Antibody edits against a bacterial Trm112 family protein

The site on this bacterial Trm112 family protein posed a problem of mixed chemistry: acidic and basic side chains lay among tyrosines, prolines and valines. An antibody had to bury the nonpolar parts while replacing the hydrogen bonds that polar groups lose when water is displaced.

Target: MRCPVAVRYTDREDPGRLRLVKDSWLVCDDSQYKYPIRDGIPVMLPEEGEKWKDVAEDDLPVPPPPESSS

Starting Fv: VH: EVKLEESGAELVRPGASVTLSCAASGYAFRDGPIHWVKQPPVGGLEWIGTLSAGRGETAYNQNFKGRATLTADKSSSTAYMELRSLTSEDSAVYYCTRSGLGRDSSGSVYAKFYWGQGTSVTVSS VL: DIQMTQSPSSLSASLGGKVTITCQSSQDIIFYLGWYQHKPGKGPRLLIHYIDKLRPDIPSRFSGSGSGRDYSFSISNLEPEDTATYYCLQDESDPLTFGAGTKLELK

This is the structural model for those sequences.
Amino acid sequence: MRCPVAVRYTDREDPGRLRLVKDSWLVCDDSQYKYPIRDGIPVMLPEEGEKWKDVAEDDLPVPPPPESSS
Amino acid sequence: EVKLEESGAELVRPGASVTLSCAASGYAFRDGPIHWVKQPPVGGLEWIGTLSAGRGETAYNQNFKGRATLTADKSSSTAYMELRSLTSEDSAVYYCTRSGLGRDSSGSVYAKFYWGQGTSVTVSS
Amino acid sequence: DIQMTQSPSSLSASLGGKVTITCQSSQDIIFYLGWYQHKPGKGPRLLIHYIDKLRPDIPSRFSGSGSGRDYSFSISNLEPEDTATYYCLQDESDPLTFGAGTKLELK
């Protein structure tokens, strides 16, 4: 499982590695994208990663907030 | 500061081949994939193909498959596009463009996109 | 392949005014849609990426919006340097496809 943005824009071997953070987030160090894990399912959508890109790792909420369609 | 320097204008005869170059400066050759785009004298932009040199991958627009070859020289940080069997319909400006990830002064990562100035190719008898 | 249907093909507008250009895609675009400005003799310039994210050096009078298959690009407070051809580009899937372009002229 890889960060989709990092894979798209990085042309090096093995891009877009993800770290598990707070048992609730997958974080990509290449892109700074953070993907919530909701009900045990990683939400690997690039717009979710962009939403949380500039939120510091220590400030990530637990549990991740539900996705809003509003 | 990243810059893409494209090769100079080409005047070639029908049936010949041309090789265009796109030299990167200010970054490592493997920062991101390279795309080639055609701008004919009339009409809009057309994607030719994409080279992901670090992964050894290429993709081509079907209109150019079999006539175009995308390669790279890692030692010179230069990408190349060869076009074969040229006709007058190949007369156009050809761009290289490259994407990558960069950091701003605050350390925030964002996508970067760079375009060359274009290479004019004229195919005439 | 994702086809991009851009309209209108040309526009004339007054300085200080506002224009809106649209692109409709043949398939859903989730994230990877951009808007480019292209002037003769220069390479295309990316104005907006990720549907609505302004590039760092681009004035806020440029904007983008949309979702699904319907996307819009607007320029407000038009200036003389805005005379150019504008393109949408999808980078969601290969092949990359551009809209046909919109030529903007200022009066």

Nothing was measured: the structures were predicted, and every outcome was inferred from them. HC and LC mark the antibody's heavy and light chains, each numbered sequentially, and unlabelled residues belong to the target. Each variant was built on and compared with the parent, the best design up to that point.

1. In HC Leu101Val/Gly107Ser/Phe113Tyr, all the edits fell in CDR-H3. HC Leu101 had rested against target Tyr9 and Ser31, HC Gly107 had hydrogen-bonded through its backbone to Gln32, and HC Phe113 had contacted Tyr9. The modelled interaction became much weaker. No reliable pose emerged, so contacts could not identify the responsible edit.

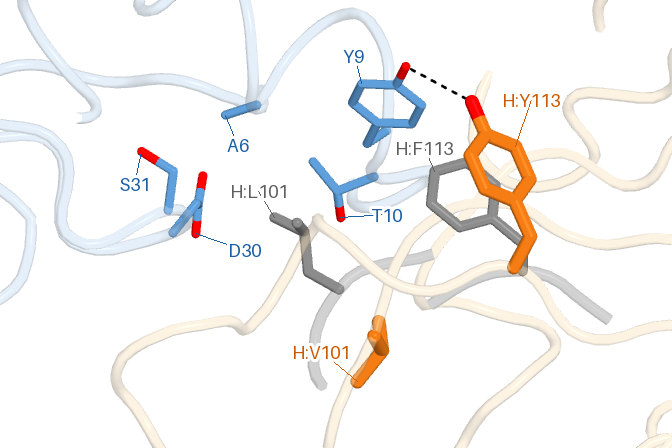
HC Leu101Val/Phe113Tyr near target Tyr9, Asp30 and Ser31, with old side chains gray, new ones orange and target residues blue. These views use one predicted model apiece and draw its polar contacts as dashes; only those that persist from model to model count as bonds in the text.

2. HC Gly54His/Gly102Ser replaced a CDR-H2 glycine whose backbone bonded to Asp11 and a CDR-H3 glycine with no lasting contact. This variant was superior by the score and became the parent. HC His54 kept the bond and lay against Asp11 and Arg12, while LC Asp91 gained a hydrogen bond to Tyr9. HC Ser102 stayed uninvolved, so the ring's added surface was the likelier, though unisolated, cause.

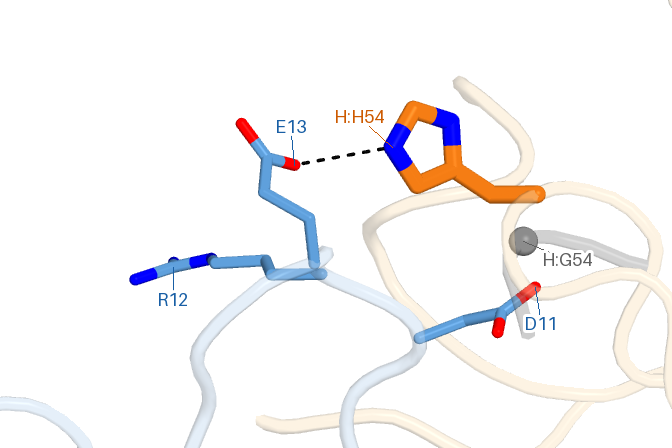
HC Gly54His beside target Asp11, Arg12 and Glu13.

3. HC Pro33Leu/Leu101Val altered two neighbours of Tyr9: the CDR-H1 proline, and the leucine that also reached Asp30 and Ser31. The result was far inferior by the score, again without a dependable pose. Valine may have been too short to span this patch, though losing proline's rigidity could also have mattered.

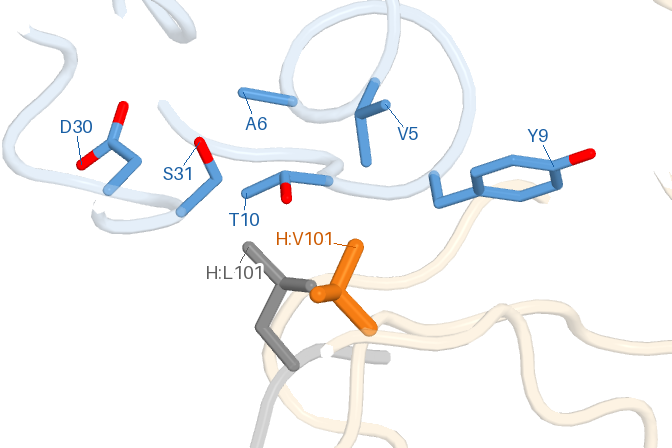
HC Leu101Val with target Tyr9, Asp30 and Ser31.

4. Next came HC Gly107Ser/LC Glu92Ile. The glycine had bonded to Gln32, and the CDR-L3 glutamate had only grazed Arg8. Here the modelled interaction weakened sharply. Both contacts persisted, but HC Arg55 lost its bond to the Val7 backbone and LC Asp91 its salt bridge to Arg8. Perhaps CDR-H3 needed a backbone shape that glycine adopts most easily.

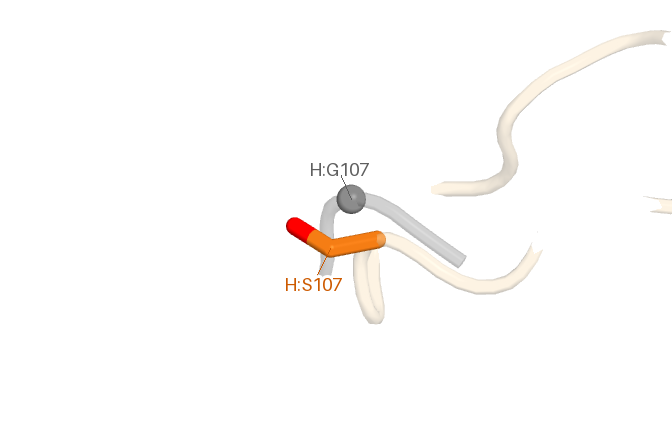
HC Gly107Ser, with no target residue near enough to draw.

5. HC Gly32Arg/LC Tyr32Val changed a CDR-H1 glycine skimming Tyr9, Thr10 and Asp11, and a CDR-L1 ring lying against Arg8, Tyr9 and Pro46. By the score, it was greatly inferior. The arginine contacted Thr10 and Asp11, but HC Ala53 and HC His54 lost their backbone bonds to Asp11, suggesting crowding. The valine retained only Tyr9.

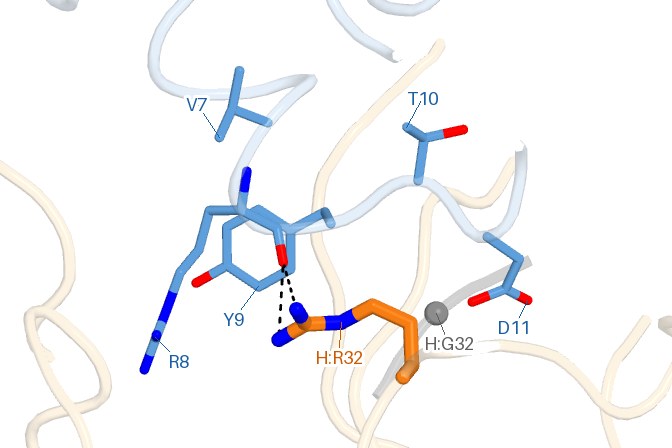
HC Gly32Arg near target Tyr9, Thr10 and Asp11.

6. The following variant was HC Leu101Phe/Val109Leu/LC Glu92Met. The leucine had covered Tyr9, Asp30 and Ser31; the valine had touched Ser31 and Gln32, with backbone bonds to Gln32 and Lys53; the glutamate had brushed Arg8. A much weaker modelled interaction followed. HC Phe101 reached Val5 and Ala6 but left Asp30, and both HC Leu109 and HC Gly107 lacked their bonds to Gln32. The extra bulk plausibly shifted CDR-H3 off that strand.

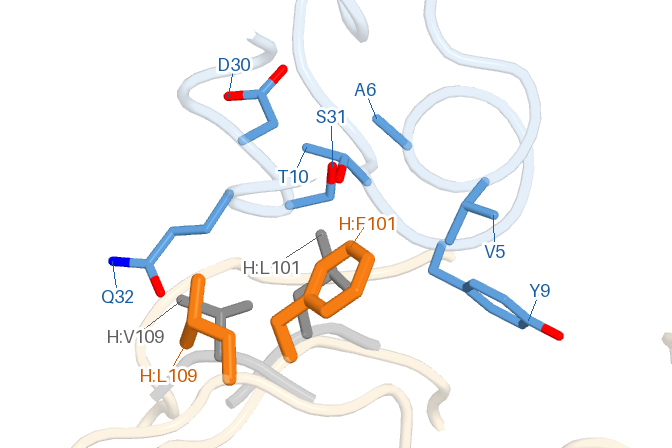
HC Leu101Phe/Val109Leu among target Val5, Tyr9, Ser31 and Gln32.

7. HC Asp31Ala/LC Tyr32Phe removed a CDR-H1 carboxylate loosely adjoining Tyr9, Thr10 and Asp11, and the hydroxyl of the ring against Arg8, Tyr9 and Pro46. The modelled interaction grew stronger, and both edits were carried forward. HC Ala31 formed a backbone-to-backbone bond with Asp11, and LC Phe32 added Pro4 and Val5. Less repulsion from Asp11 or better nonpolar packing could explain the gain, which came despite the loss of the LC Asp91 salt bridge to Arg8.

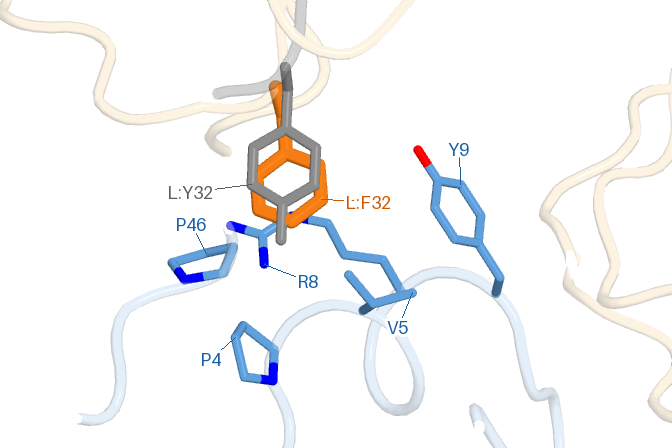
LC Tyr32Phe with target Pro4, Val5, Arg8, Tyr9 and Pro46.

8. Before HC Phe29Tyr/Ser52Ala/LC Glu92Tyr, the CDR-H1 phenylalanine had lightly touched Asp29 and Asp30, the CDR-H2 serine had skirted Asp11, and the glutamate's backbone had bonded to Arg8. Superior by the score, this became the new parent. HC Tyr29 hydrogen-bonded to the backbone of Asp29 and Asp30, HC Ala52 settled against Asp11, and LC Asp94 gained a salt bridge to Arg8, which LC Tyr92 merely grazed. The new polar links probably helped, although no edit was tested alone.

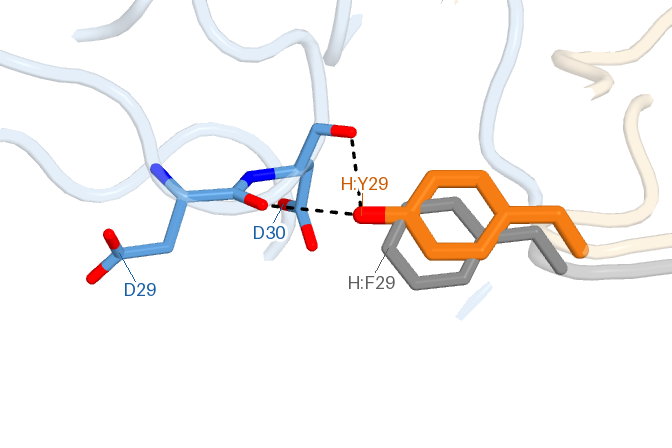
HC Phe29Tyr beside target Asp29 and Asp30.

9. HC Arg30Ala/His54Gly/LC Phe31Tyr involved a CDR-H1 arginine that contacted Thr10 and paired with Asp30, close to the like-charged Arg12. The histidine had engaged Asp11, and the CDR-L1 phenylalanine had covered Pro46 and Glu47. The modelled interaction got weaker. LC Tyr31 kept those contacts and HC Gly54 still bonded to Asp11, but the salt bridge and histidine packing were gone, probably outweighing any relief from Arg12.

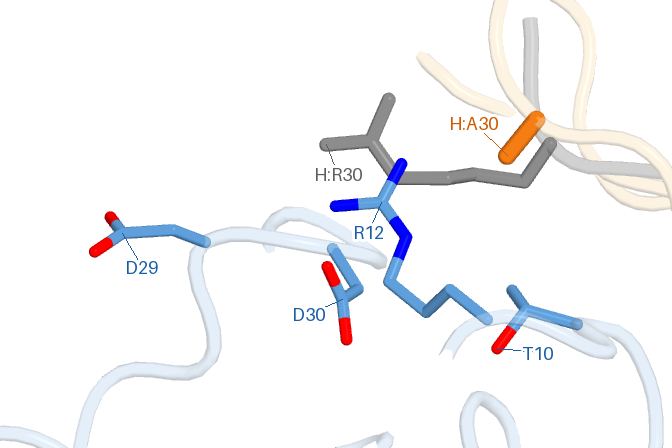
HC Arg30Ala near target Thr10, Arg12 and Asp30.

10. HC Gly100Asn/Gly107Thr/LC Phe31Met replaced a CDR-H3 glycine at the edge of Tyr9, the glycine bonded to Gln32, and the ring over Pro46 and Glu47. It proved far inferior by the score. The contacts were essentially unchanged and offered no explanation; strain from replacing loop glycines was one possibility.

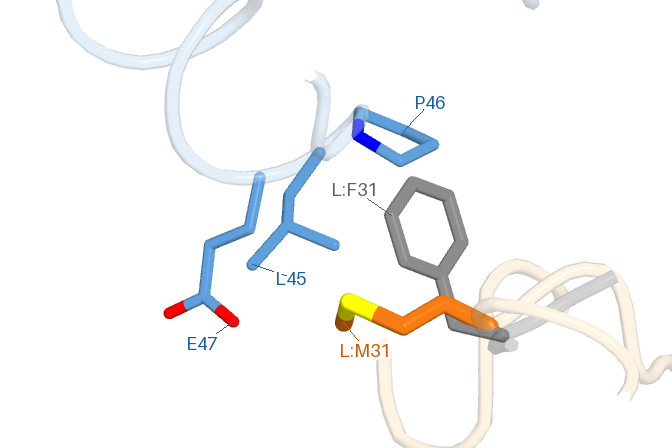
LC Phe31Met near target Leu45, Pro46 and Glu47, with the old binder laid onto the new pose.

11. In HC Phe113Tyr/LC Leu96Gly, the original ring had leaned on Tyr9 and the CDR-L3 leucine had just reached Arg8. The modelled interaction stayed about level, and the parent was kept. HC Tyr113 touched Tyr9 only lightly and LC Gly96 made no stable contact, while LC Phe32 gained Tyr9 and LC Ile30 gained Pro46, perhaps compensating. This tolerance pointed toward the other edits in variant 1.

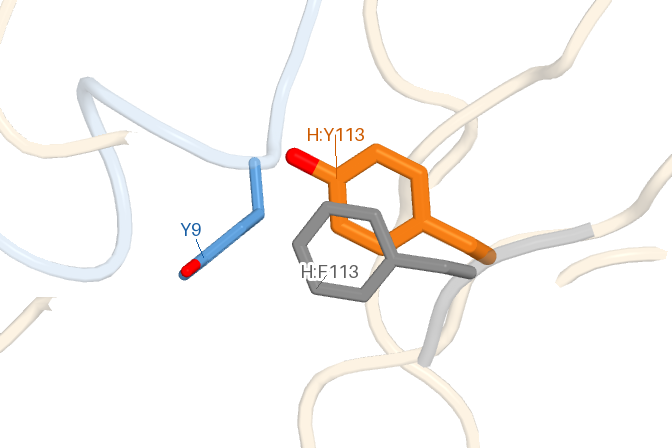
HC Phe113Tyr beside target Tyr9.

12. HC Gly32Asn/LC Asp94Pro exchanged the glycine bordering Tyr9, Thr10 and Asp11 and the aspartate paired with Arg8. The modelled interaction fell off steeply. Proline could not make the salt bridge, HC Tyr29 lost its bonds to Asp29 and Asp30, and HC Arg30 left Thr10. The asparagine may have displaced CDR-H1.

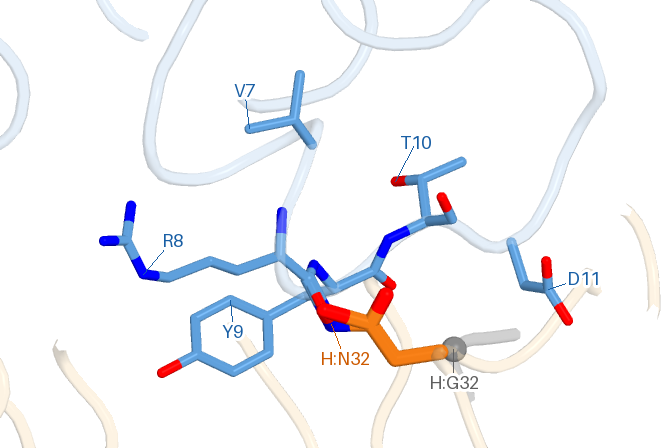
HC Gly32Asn near target Tyr9, Thr10 and Asp11.

13. With HC Arg103Asn/Phe113Trp, the edits fell on a CDR-H3 arginine in marginal contact with Gln32 and on the ring against Tyr9. By the score, little changed, so the parent stayed. The asparagine made no persistent contact, and tryptophan still met Tyr9, suggesting room for different aromatics.

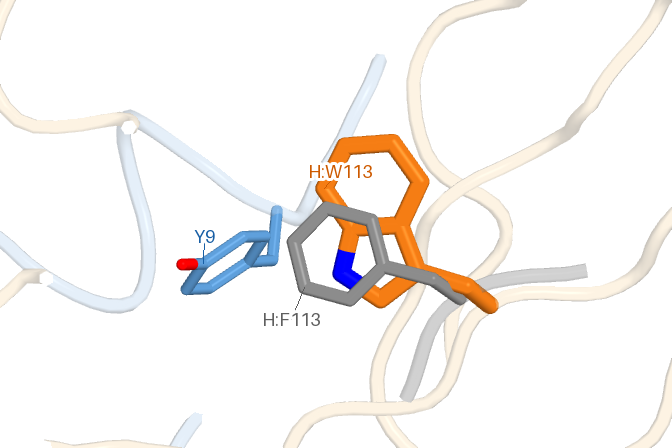
HC Phe113Trp beside target Tyr9.

14. HC Gly32Ser/Gly100Ala put small side chains on two glycines that had brushed Tyr9, the first also Thr10 and Asp11. The variant was markedly inferior by the score. Both new residues stayed peripheral, but HC Tyr29 and HC Arg30 lost the same contacts as in variant 12. That repetition suggested that even serine at HC 32 disturbed CDR-H1, though the alanine may have contributed.

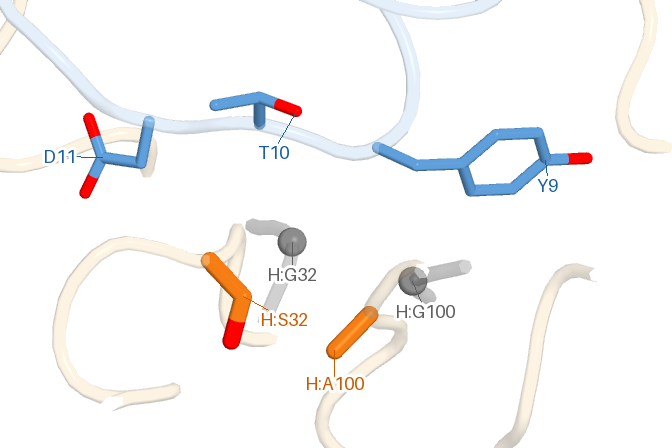
HC Gly32Ser/Gly100Ala around target Tyr9, Thr10 and Asp11.

15. HC Arg30Gly/His54Asn replaced the arginine against Thr10 and Asp30 and the histidine on Asp11. The modelled interaction was far weaker. HC Asn54 held Asp11 and added a bond to its backbone, but the Asp30 salt bridge vanished and HC Leu101 left Ser31. Losing the arginine seemed the likelier cause, although it was never edited without HC His54.

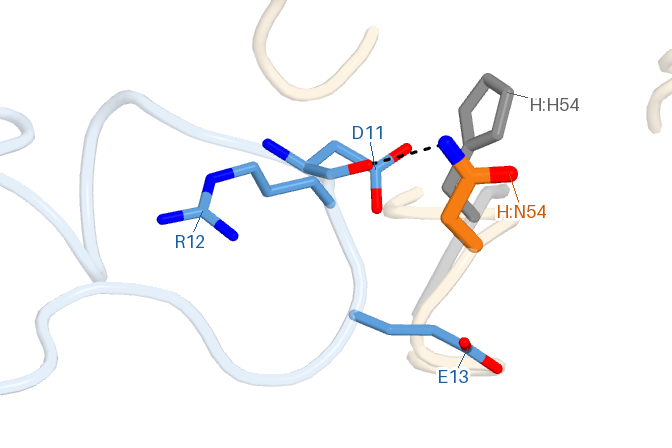
HC His54Asn beside target Asp11, Arg12 and Glu13.

The best design was variant 8, carrying HC Phe29Tyr/Asp31Ala/Ser52Ala/Gly54His/Gly102Ser and LC Tyr32Phe/Glu92Tyr. It was far superior to the start by the score, with a moderately confident predicted interface.

Final Fv: VH: EVKLEESGAELVRPGASVTLSCAASGYAYRAGPIHWVKQPPVGGLEWIGTLAAHRGETAYNQNFKGRATLTADKSSSTAYMELRSLTSEDSAVYYCTRSGLSRDSSGSVYAKFYWGQGTSVTVSS VL: DIQMTQSPSSLSASLGGKVTITCQSSQDIIFFLGWYQHKPGKGPRLLIHYIDKLRPDIPSRFSGSGSGRDYSFSISNLEPEDTATYYCLQDYSDPLTFGAGTKLELK

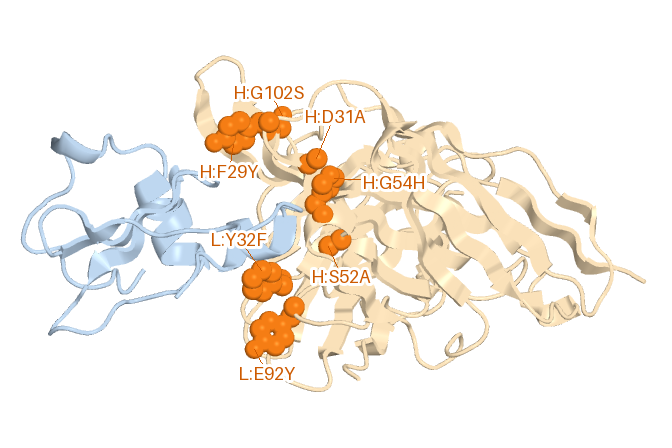
The final complex, with the target pale blue, the antibody pale orange and side chains differing from the start as orange spheres.

The predictions favored surrounding target Tyr9 with HC Pro33, HC Leu101 and an aromatic at HC 113, with LC Asp91 and LC His49 supplying hydrogen bonds. Asp11 was best met by backbone bonds from CDR-H1 and CDR-H2, with alanines at HC 31 and 52 and histidine at HC 54. The Asp29–Asp30 loop suited a tyrosine hydroxyl at HC 29 and a positive charge at HC 30, while Arg8 paired with a carboxylate at LC 94. Phenylalanines at LC 31 and 32 covered Pro46, and HC Gly107, HC Ser108 and HC Val109 together bonded to Gln32, Lys53 and Asp54.

Although those edits always came in combination, the predictions argued against resizing HC Leu101, removing HC Arg30 or the ring at LC 32, and adding side chains to the glycines at HC 32, 100 and 107.